Mutations in a minibinder against GDP-mannose mannosyl hydrolase

The target was GDP-mannose mannosyl hydrolase from Bacillota.

Target sequence: MEKRCYPSQPLVGVGAVVVREEKLLLVRRGKPPSPGLWSLPGGAQETGETLPRAVEREVYEECGLIIAAGPPIAVLDSIYTDNRGRVKYHYVLIDFWAEYRGGSLNPADDATAACWVPLPKIADYPLTSGLKELLAEWGLLGGIPASPPTGVVYRTIGGQSL

Starting binder sequence: SEEKRERLEEIEDKADDLAPSLKLILESERELDKEEEEAGAGESEEKRERRREKRELIEEAAEEALAFAAEILRELIEVINQ

The two are predicted to dock like this:
Amino acid sequence: MEKRCYPSQPLVGVGAVVVREEKLLLVRRGKPPSPGLWSLPGGAQETGETLPRAVEREVYEECGLIIAAGPPIAVLDSIYTDNRGRVKYHYVLIDFWAEYRGGSLNPADDATAACWVPLPKIADYPLTSGLKELLAEWGLLGGIPASPPTGVVYRTIGGQSL
Amino acid sequence: SEEKRERLEEIEDKADDLAPSLKLILESERELDKEEEEAGAGESEEKRERRREKRELIEEAAEEALAFAAEILRELIEVINQ
Repeated sequence: MEKRCYPSQPLVGVGAVVVREEKLLLVRRGKPPSPGLWSLPGGAQETGETLPRAVEREVYEECGLIIAAGPPIAVLDSIYTDNRGRVKYHYVLIDFWAEYRGGSLNPADDATAACWVPLPKIADYPLTSGLKELLAEWGLLGGIPASPPTGVVYRTIGGQSL
Repeated sequence: SEEKRERLEEIEDKADDLAPSLKLILESERELDKEEEEAGAGESEEKRERRREKRELIEEAAEEALAFAAEILRELIEVINQ
């Protein structure tokens, strides 16, 4: 597996936007790059795996949930540099709208917690950098939409890891 | 030794990863303190409860960051005792 820290090339990762009963699925991670903060479930694509398979696998591994990946809704350059100007993390992330199909929350793997967060309360959570802005772009912070956004947004996210 | 130096650099890199989480946690706590100071006697119980819930989320984030920091420190102690 390509190393996640100081990689020789960008890595491909995925994230899932799963909305069910006016709640968003979020996970809290205990490991870098943002220990203790909440984010979308997801992780690195494996060699030989399609992006939809990767996002379905990661949600199962981290949350114990079965989802069906729908359309991609974002492409992100997630770039974190260290205090010496070196690129410490670089992911090309593809986020997918996804539908819940079954299972019960069981945070595992890199996730220390998983929660169905009511849409009006998302902004109360300590979220990873850039996530709040994406959720606002997708209309999820207003508490209204239950359907996939049209189109794919592009964003750069990241910062200095100090 | 070269091996020790490499391990210390790895520990430093992990410490650098912790810093953004701590900064967010500190900023969030300061914002909640400011909100509480600006609240008057007329603040609704609903608003006080929501602020309490936000503090609980920040405390949980801090507990996770502490666990990560403890791992860093254990590794550092191992290197010092080599």

All structures and binding outcomes described here were computed, and none was measured.

Variant 1. Lys54Tyr and Phe68Ala were made in the starting binder, the initial parent sequence. Lys54 had rested against target Asp124, and Phe68 against target Pro32 and Pro35. Predicted binding deteriorated sharply. No reliable complex was modelled, but alanine could hardly have covered the proline rings as phenylalanine did, and tyrosine removed a positive charge beside an aspartate. Either loss may have mattered.

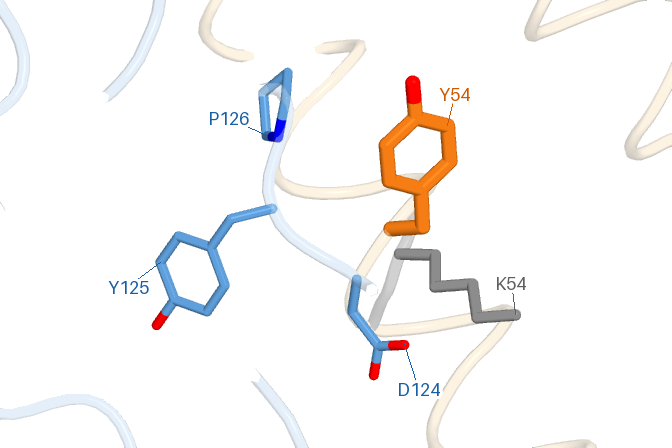
Lys54Tyr, laid onto the parent's pose near target Asp124, Tyr125 and Pro126, with the old side chain gray, the new one orange and target residues blue. In every panel, a dashed line is a polar contact in that particular model; only those that persist from model to model count as bonds in the text.

Variant 2. Leu18Val shortened a residue that had grazed target Pro35, and Lys54Met replaced the lysine beside target Asp124. Computed affinity fell relative to the parent sequence. The binder's placement was uncertain. Methionine, like tyrosine, lacks lysine's charge, a possible common cause, although neither mutation was tested alone.

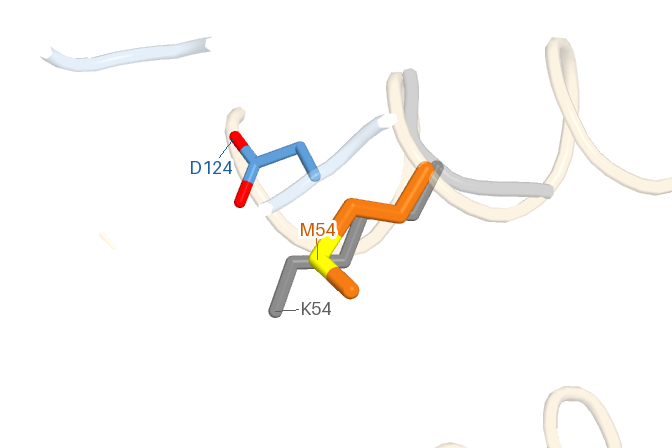
Lys54Met beside target Asp124.

Variant 3. Glu64Gln was combined with Phe68Asp. Glu64 had formed a salt bridge with target Arg28, hydrogen-bonded to Thr112 and touched Gly36, while Phe68 had covered target Pro32 and Pro35. Calculations indicated that the pair strongly disfavored complex formation. No dependable geometry emerged. Glutamine cannot form a salt bridge, and aspartate is a poor partner for nonpolar rings, so both mutations plausibly contributed.

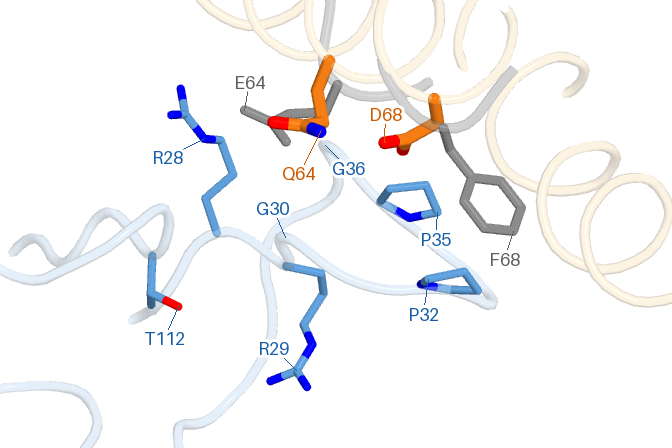
Glu64Gln and Phe68Asp with target Arg28, Pro32, Pro35, Gly36 and Thr112.

Variant 4. Leu57Trp and Glu60Tyr replaced a leucine lying against target Asp124 and Tyr125 and a glutamate paired with target Arg28. Predicted affinity was greatly diminished, and the binding mode was unresolved. Crowding by the indole ring and loss of the salt bridge were both possible causes.

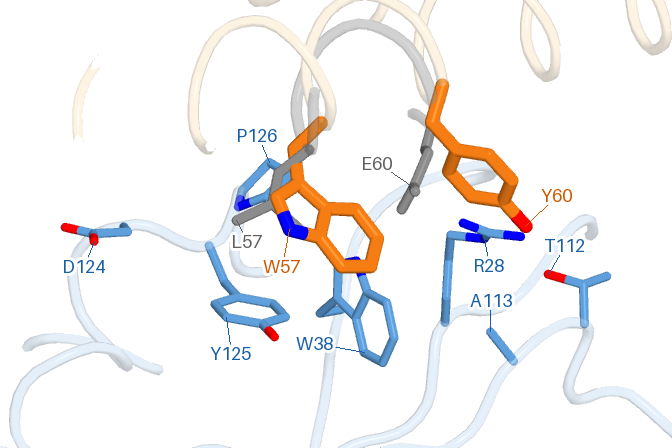
Leu57Trp and Glu60Tyr, laid onto the parent's pose near target Arg28, Trp38, Asp124 and Tyr125.

Variant 5. Ala19Ser accompanied Leu24Arg. Ala19 had only brushed target Leu162, whereas Leu24 had contacted target Leu37 and Pro126. Modelled binding held about steady, and the parent sequence was kept. Ser19 settled against Leu162, and Arg24 retained Leu37 but left Pro126. Binder Ser21 gained contact with target Ser34, while binder Glu64 lost its hydrogen bond to target Thr112. These gains and losses may have cancelled.

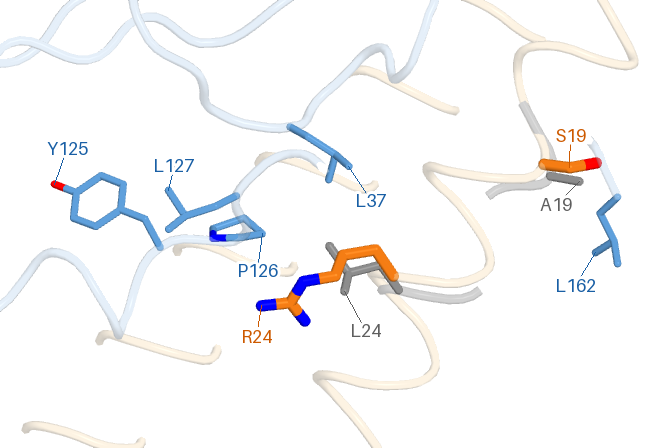
Leu24Arg and Ala19Ser with target Leu37, Pro126 and Leu162.

Variant 6. Leu57Phe alone replaced the leucine that met target Asp124 and Tyr125. Expected affinity fell steeply relative to the parent sequence. The binder could not be placed with confidence. Because both side chains are hydrophobic, the likely difficulty was shape, with a rigid ring fitting poorly where a branched chain had sat.

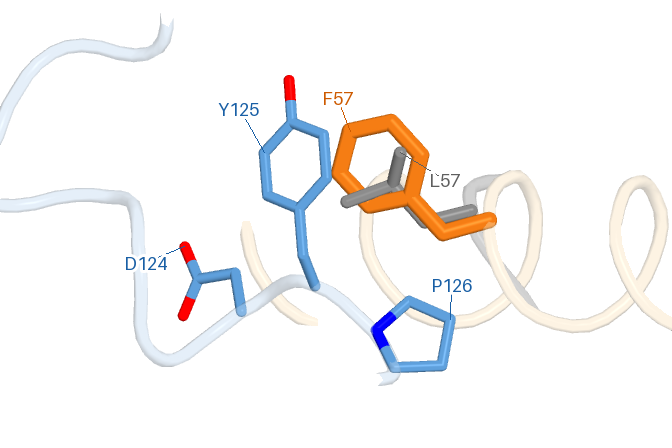
Leu57Phe beside target Asp124, Tyr125 and Pro126.

Variant 7. Pro20Trp and Glu60Trp replaced a proline without persistent target contact and the glutamate bridged to target Arg28. Calculations indicated that the mutations disfavored complex formation, and they yielded no trustworthy arrangement. As in variant 4, giving up the charge at position 60 may have been costly, although added bulk could also have interfered.

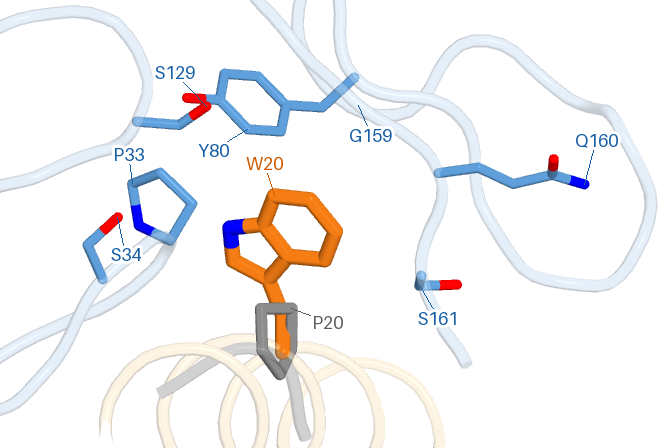
Pro20Trp near target Pro33, Ser34, Tyr80 and Ser129.

Variant 8. Asp17Phe was paired with Leu24Ile. Asp17 had touched target Pro32, formed a salt bridge with Lys88 and hydrogen-bonded to Tyr89; Leu24 had contacted target Leu37 and Pro126. Predicted affinity improved greatly, and this variant became the parent sequence. Phe17 lay against target Pro32, Pro33, Tyr80, Lys88 and Tyr89. Ile24 kept Leu37, while both it and binder Ile58 lost Pro126. The proline and tyrosine rings probably suited an aromatic partner better than a carboxylate, which is costly to strip of water, although the mutations were not separated.

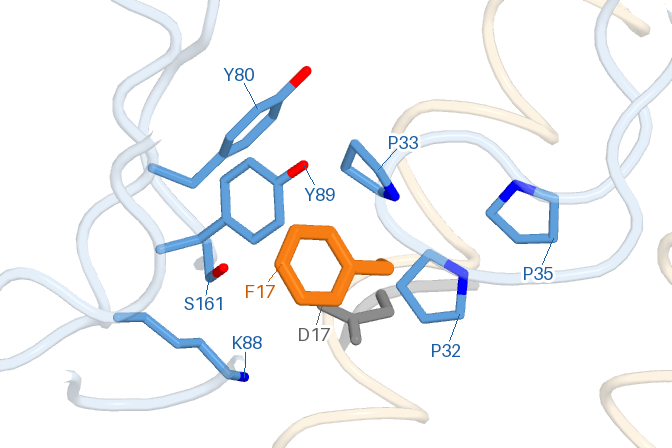
Asp17Phe among target Pro32, Pro33, Tyr80, Lys88 and Tyr89.

Variant 9. Lys23Val changed a residue with no lasting target contact, and Leu57Gln changed the leucine against target Asp124 and Tyr125. Predicted binding deteriorated versus the new parent sequence. Val23 remained uninvolved. Gln57 kept Tyr125 and hydrogen-bonded to target Trp38, but lost Asp124. The new bond perhaps failed to repay the loss of leucine's nonpolar packing.

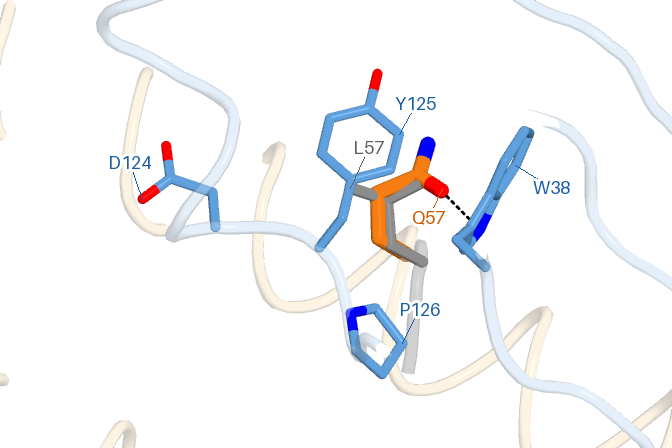
Leu57Gln with target Trp38, Asp124, Tyr125 and Pro126.

Variant 10. Asp13Met was combined with Ile24Gln. Asp13 had touched target Cys5 and Tyr6 and held Lys88 through a salt bridge and a backbone hydrogen bond; Ile24 had rested on target Leu37. Computed affinity stayed roughly level, and neither mutation was carried forward. Met13 contacted Cys5 and Lys88 without the polar bonds. Gln24 kept Leu37 and added a hydrogen bond to the backbone of target Leu127, which may have compensated.

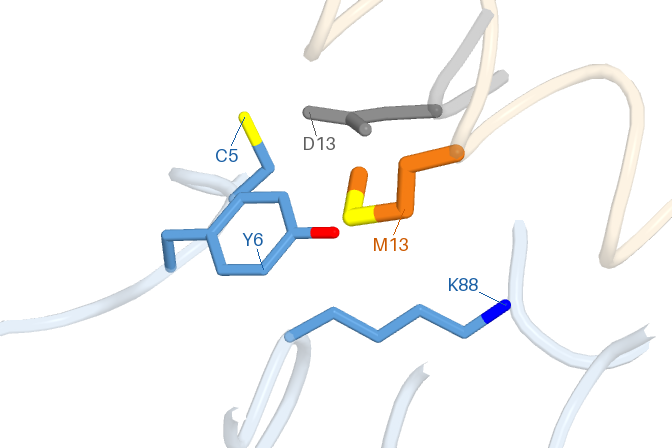
Asp13Met beside target Cys5, Tyr6 and Lys88.

Variant 11. Leu57Phe was made alone again, now in the parent sequence carrying Phe17 and Ile24, where Leu57 still met target Asp124 and Tyr125. Calculations indicated that it strongly disfavored complex formation. No credible bound structure resulted, suggesting that the changes on the first helix could not offset a poor fit on the second.

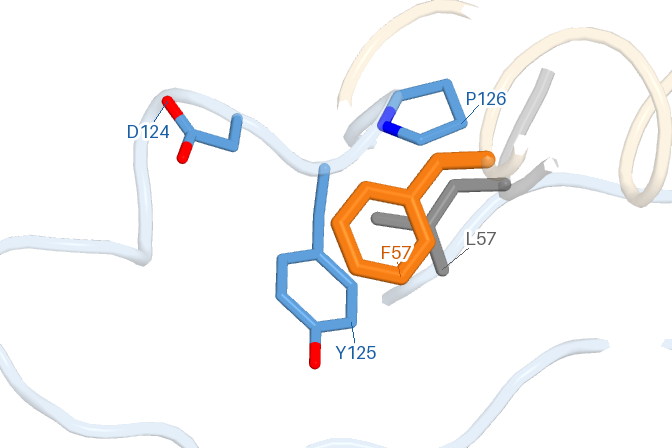
Leu57Phe with target Asp124, Tyr125 and Pro126.

Variant 12. Phe17Pro and Leu57Met replaced the ring among the target's prolines and tyrosines and the leucine at target Asp124 and Tyr125. Modelled affinity was severely diminished. The binder shifted, bringing Pro17 to target Tyr125 and Met57 to target Pro32, Pro33 and Tyr89. Binder Asp13 left target Cys5, and binder Glu53 lost its salt bridge to target Lys121. Proline removed the aromatic surface and may also have distorted the helix, so methionine's own effect remained unclear.

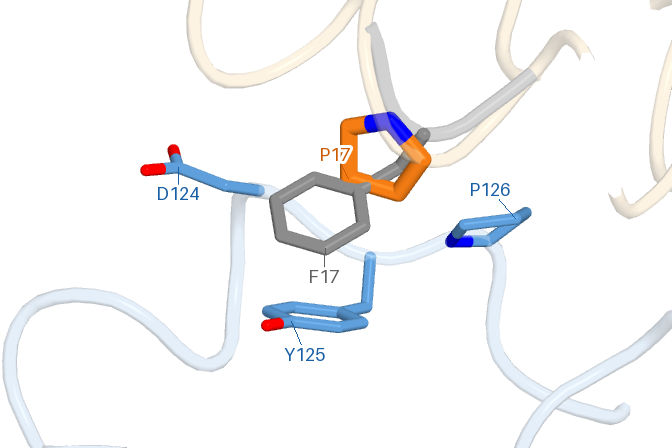
Phe17Pro near target Asp124, Tyr125 and Pro126, with the old binder laid onto the new pose.

Variant 13. Glu12Asp shortened a residue that had skimmed target Lys88, and Leu57Phe replaced the leucine at target Asp124 and Tyr125. Predicted binding deteriorated sharply. Asp12 remained marginal, and Phe57 kept Tyr125 but lost Asp124, while binder Asp16 gained contact with target Lys88. Given variants 6 and 11, phenylalanine was the probable cause.

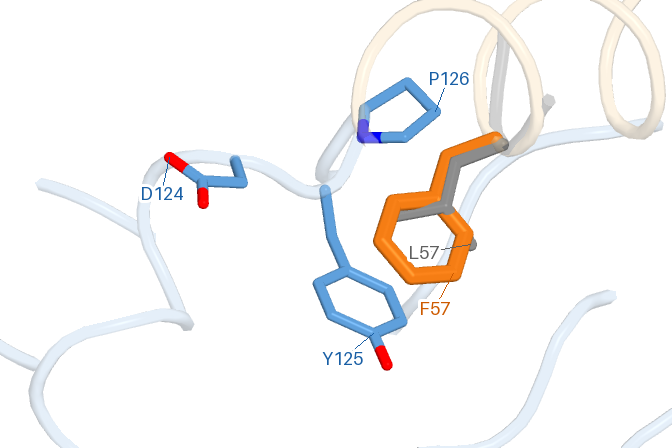
Leu57Phe near target Asp124, Tyr125 and Pro126.

Variant 14. Asp13Arg accompanied Ser21Gln. Asp13 had engaged target Cys5, Tyr6 and Lys88, while Ser21 had hydrogen-bonded to the backbone of target Pro35 and touched Leu37. Expected affinity fell far below that of the parent sequence. The new contacts could not be established. Arginine may have repelled Lys88, and glutamine may have been too long for serine's place.

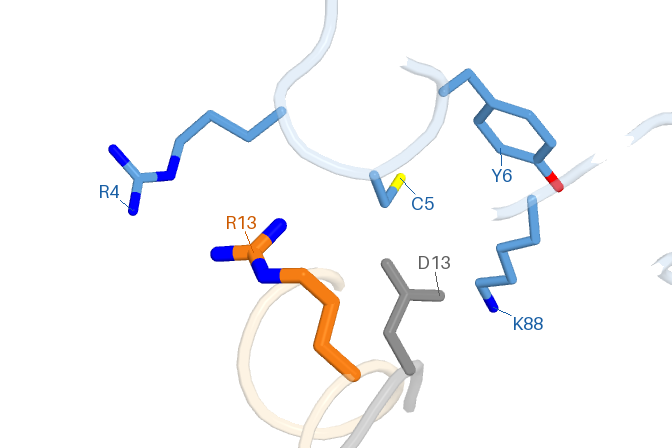
Asp13Arg with target Arg4, Cys5, Tyr6 and Lys88.

Variant 15. Phe17Trp was paired with Ala19Gly. Phe17 had contacted target Pro32, Pro33, Tyr80, Lys88 and Tyr89, whereas Ala19 had no consistent partner. Calculations indicated that the pair favored complex formation, and both mutations entered the parent sequence. Trp17 retained the prolines and tyrosines but not Lys88, and Gly19 stayed out of steady contact. The broader indole probably covered these rings better, although a contribution from glycine was not excluded.

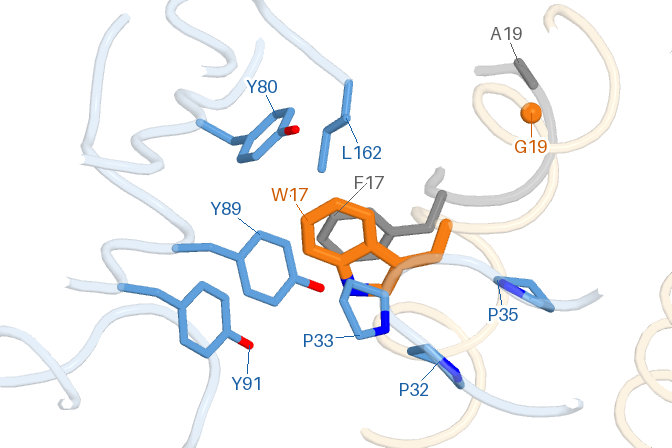
Phe17Trp and Ala19Gly with target Pro32, Pro33, Tyr80, Tyr89 and Leu162.

Variant 16. Ala61Ser changed a residue that had only lightly touched target Gly36 and Pro126. Predicted affinity improved over the parent sequence, and the mutation was carried forward. Ser61 hydrogen-bonded to the backbone of Gly36 and packed against Pro126. Its hydroxyl apparently reached a polar partner without adding enough bulk to disturb the fit.

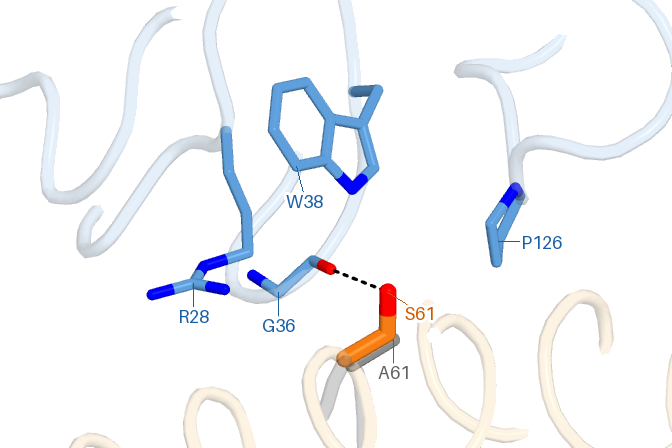
Ala61Ser among target Arg28, Gly36, Trp38 and Pro126.

Variant 17. Trp17Phe was combined with Ile24Glu. In this parent sequence, Trp17 had contacted target Pro32, Pro33, Pro35, Tyr80 and Tyr89, and Ile24 had touched target Leu37 and Ser129. Computed binding deteriorated. Phe17 gained target Cys5 but lost Pro35 and Tyr80, while Glu24 kept isoleucine's partners. Reduced aromatic coverage, a charge beside nonpolar Leu37, or both could have been responsible.

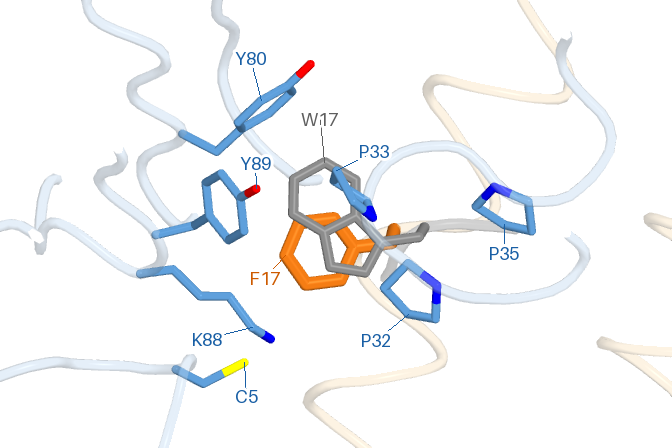
Trp17Phe with target Cys5, Pro32, Pro33, Pro35, Tyr80 and Tyr89.

Variant 18. Ser21His and Glu71Gln replaced the serine bonded to the backbone of target Pro35 and a glutamate paired with target Lys31. Predicted affinity fell steeply, and no well-defined complex was obtained. Histidine, like glutamine in variant 14, may have been too large for position 21, but removal of the charge facing Lys31 offered another explanation.

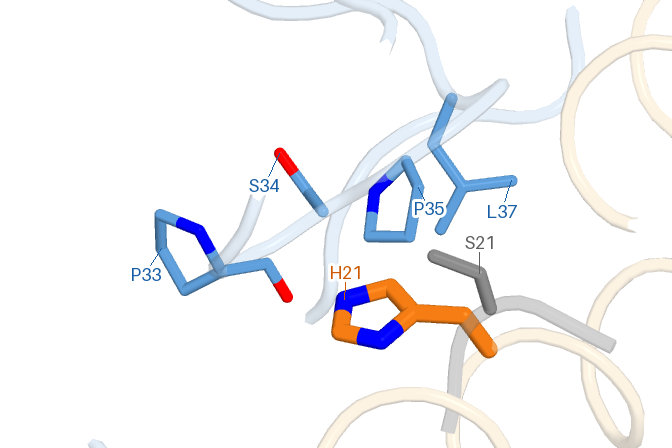
Ser21His near target Pro33, Ser34, Pro35 and Leu37.

Variant 16 ranked best overall, with predicted binding far better than that of the starting binder. It carried Asp17Trp, Ala19Gly, Leu24Ile and Ala61Ser, and its interface was modelled with confidence.

Final binder sequence: SEEKRERLEEIEDKADWLGPSLKIILESERELDKEEEEAGAGESEEKRERRREKRELIEESAEEALAFAAEILRELIEVINQ

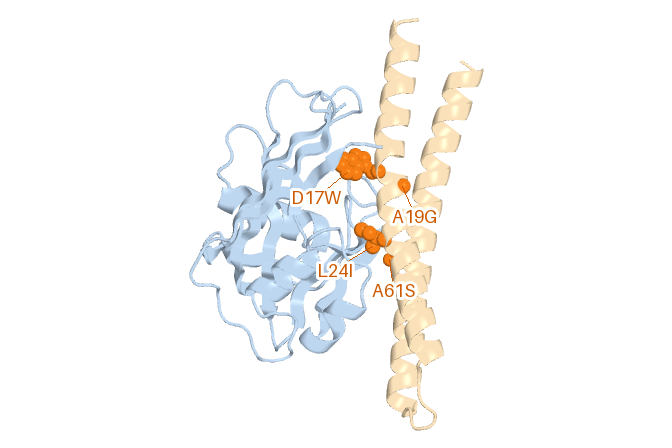
The whole final complex, with the target pale blue, the binder pale orange and side chains that differ from the start as orange spheres.

On the binder's first helix, the predictions favored a large aromatic residue at position 17, preferably tryptophan, against target Pro32, Pro33, Pro35, Tyr80 and Tyr89. They also favored keeping a small hydrogen-bonding serine at 21, beside the backbone of target Pro35. Position 24, on target Leu37, appeared more tolerant, with isoleucine in the best design. On the second helix, they favored leucine at 57 against target Asp124 and Tyr125, serine at 61 for the backbone of target Gly36, and phenylalanine at 68 over target Pro32 and Pro35.

Complementary charges completed the modelled interface. Binder Asp13 and Asp16 paired with target Lys88, binder Glu60 and Glu64 with target Arg28, binder Glu71 with target Lys31, binder Glu53 with target Lys121, and binder Arg50 and Lys54 with target Asp124.

The clearest thing to avoid was phenylalanine at 57, which lowered predicted binding on its own. On the less certain evidence of paired mutations, the predictions also disfavored other replacements at 57, proline at 17, larger residues at 21, loss of the ring at 68, charge reversal at 13 and removal of the charges at 54, 60, 64 and 71.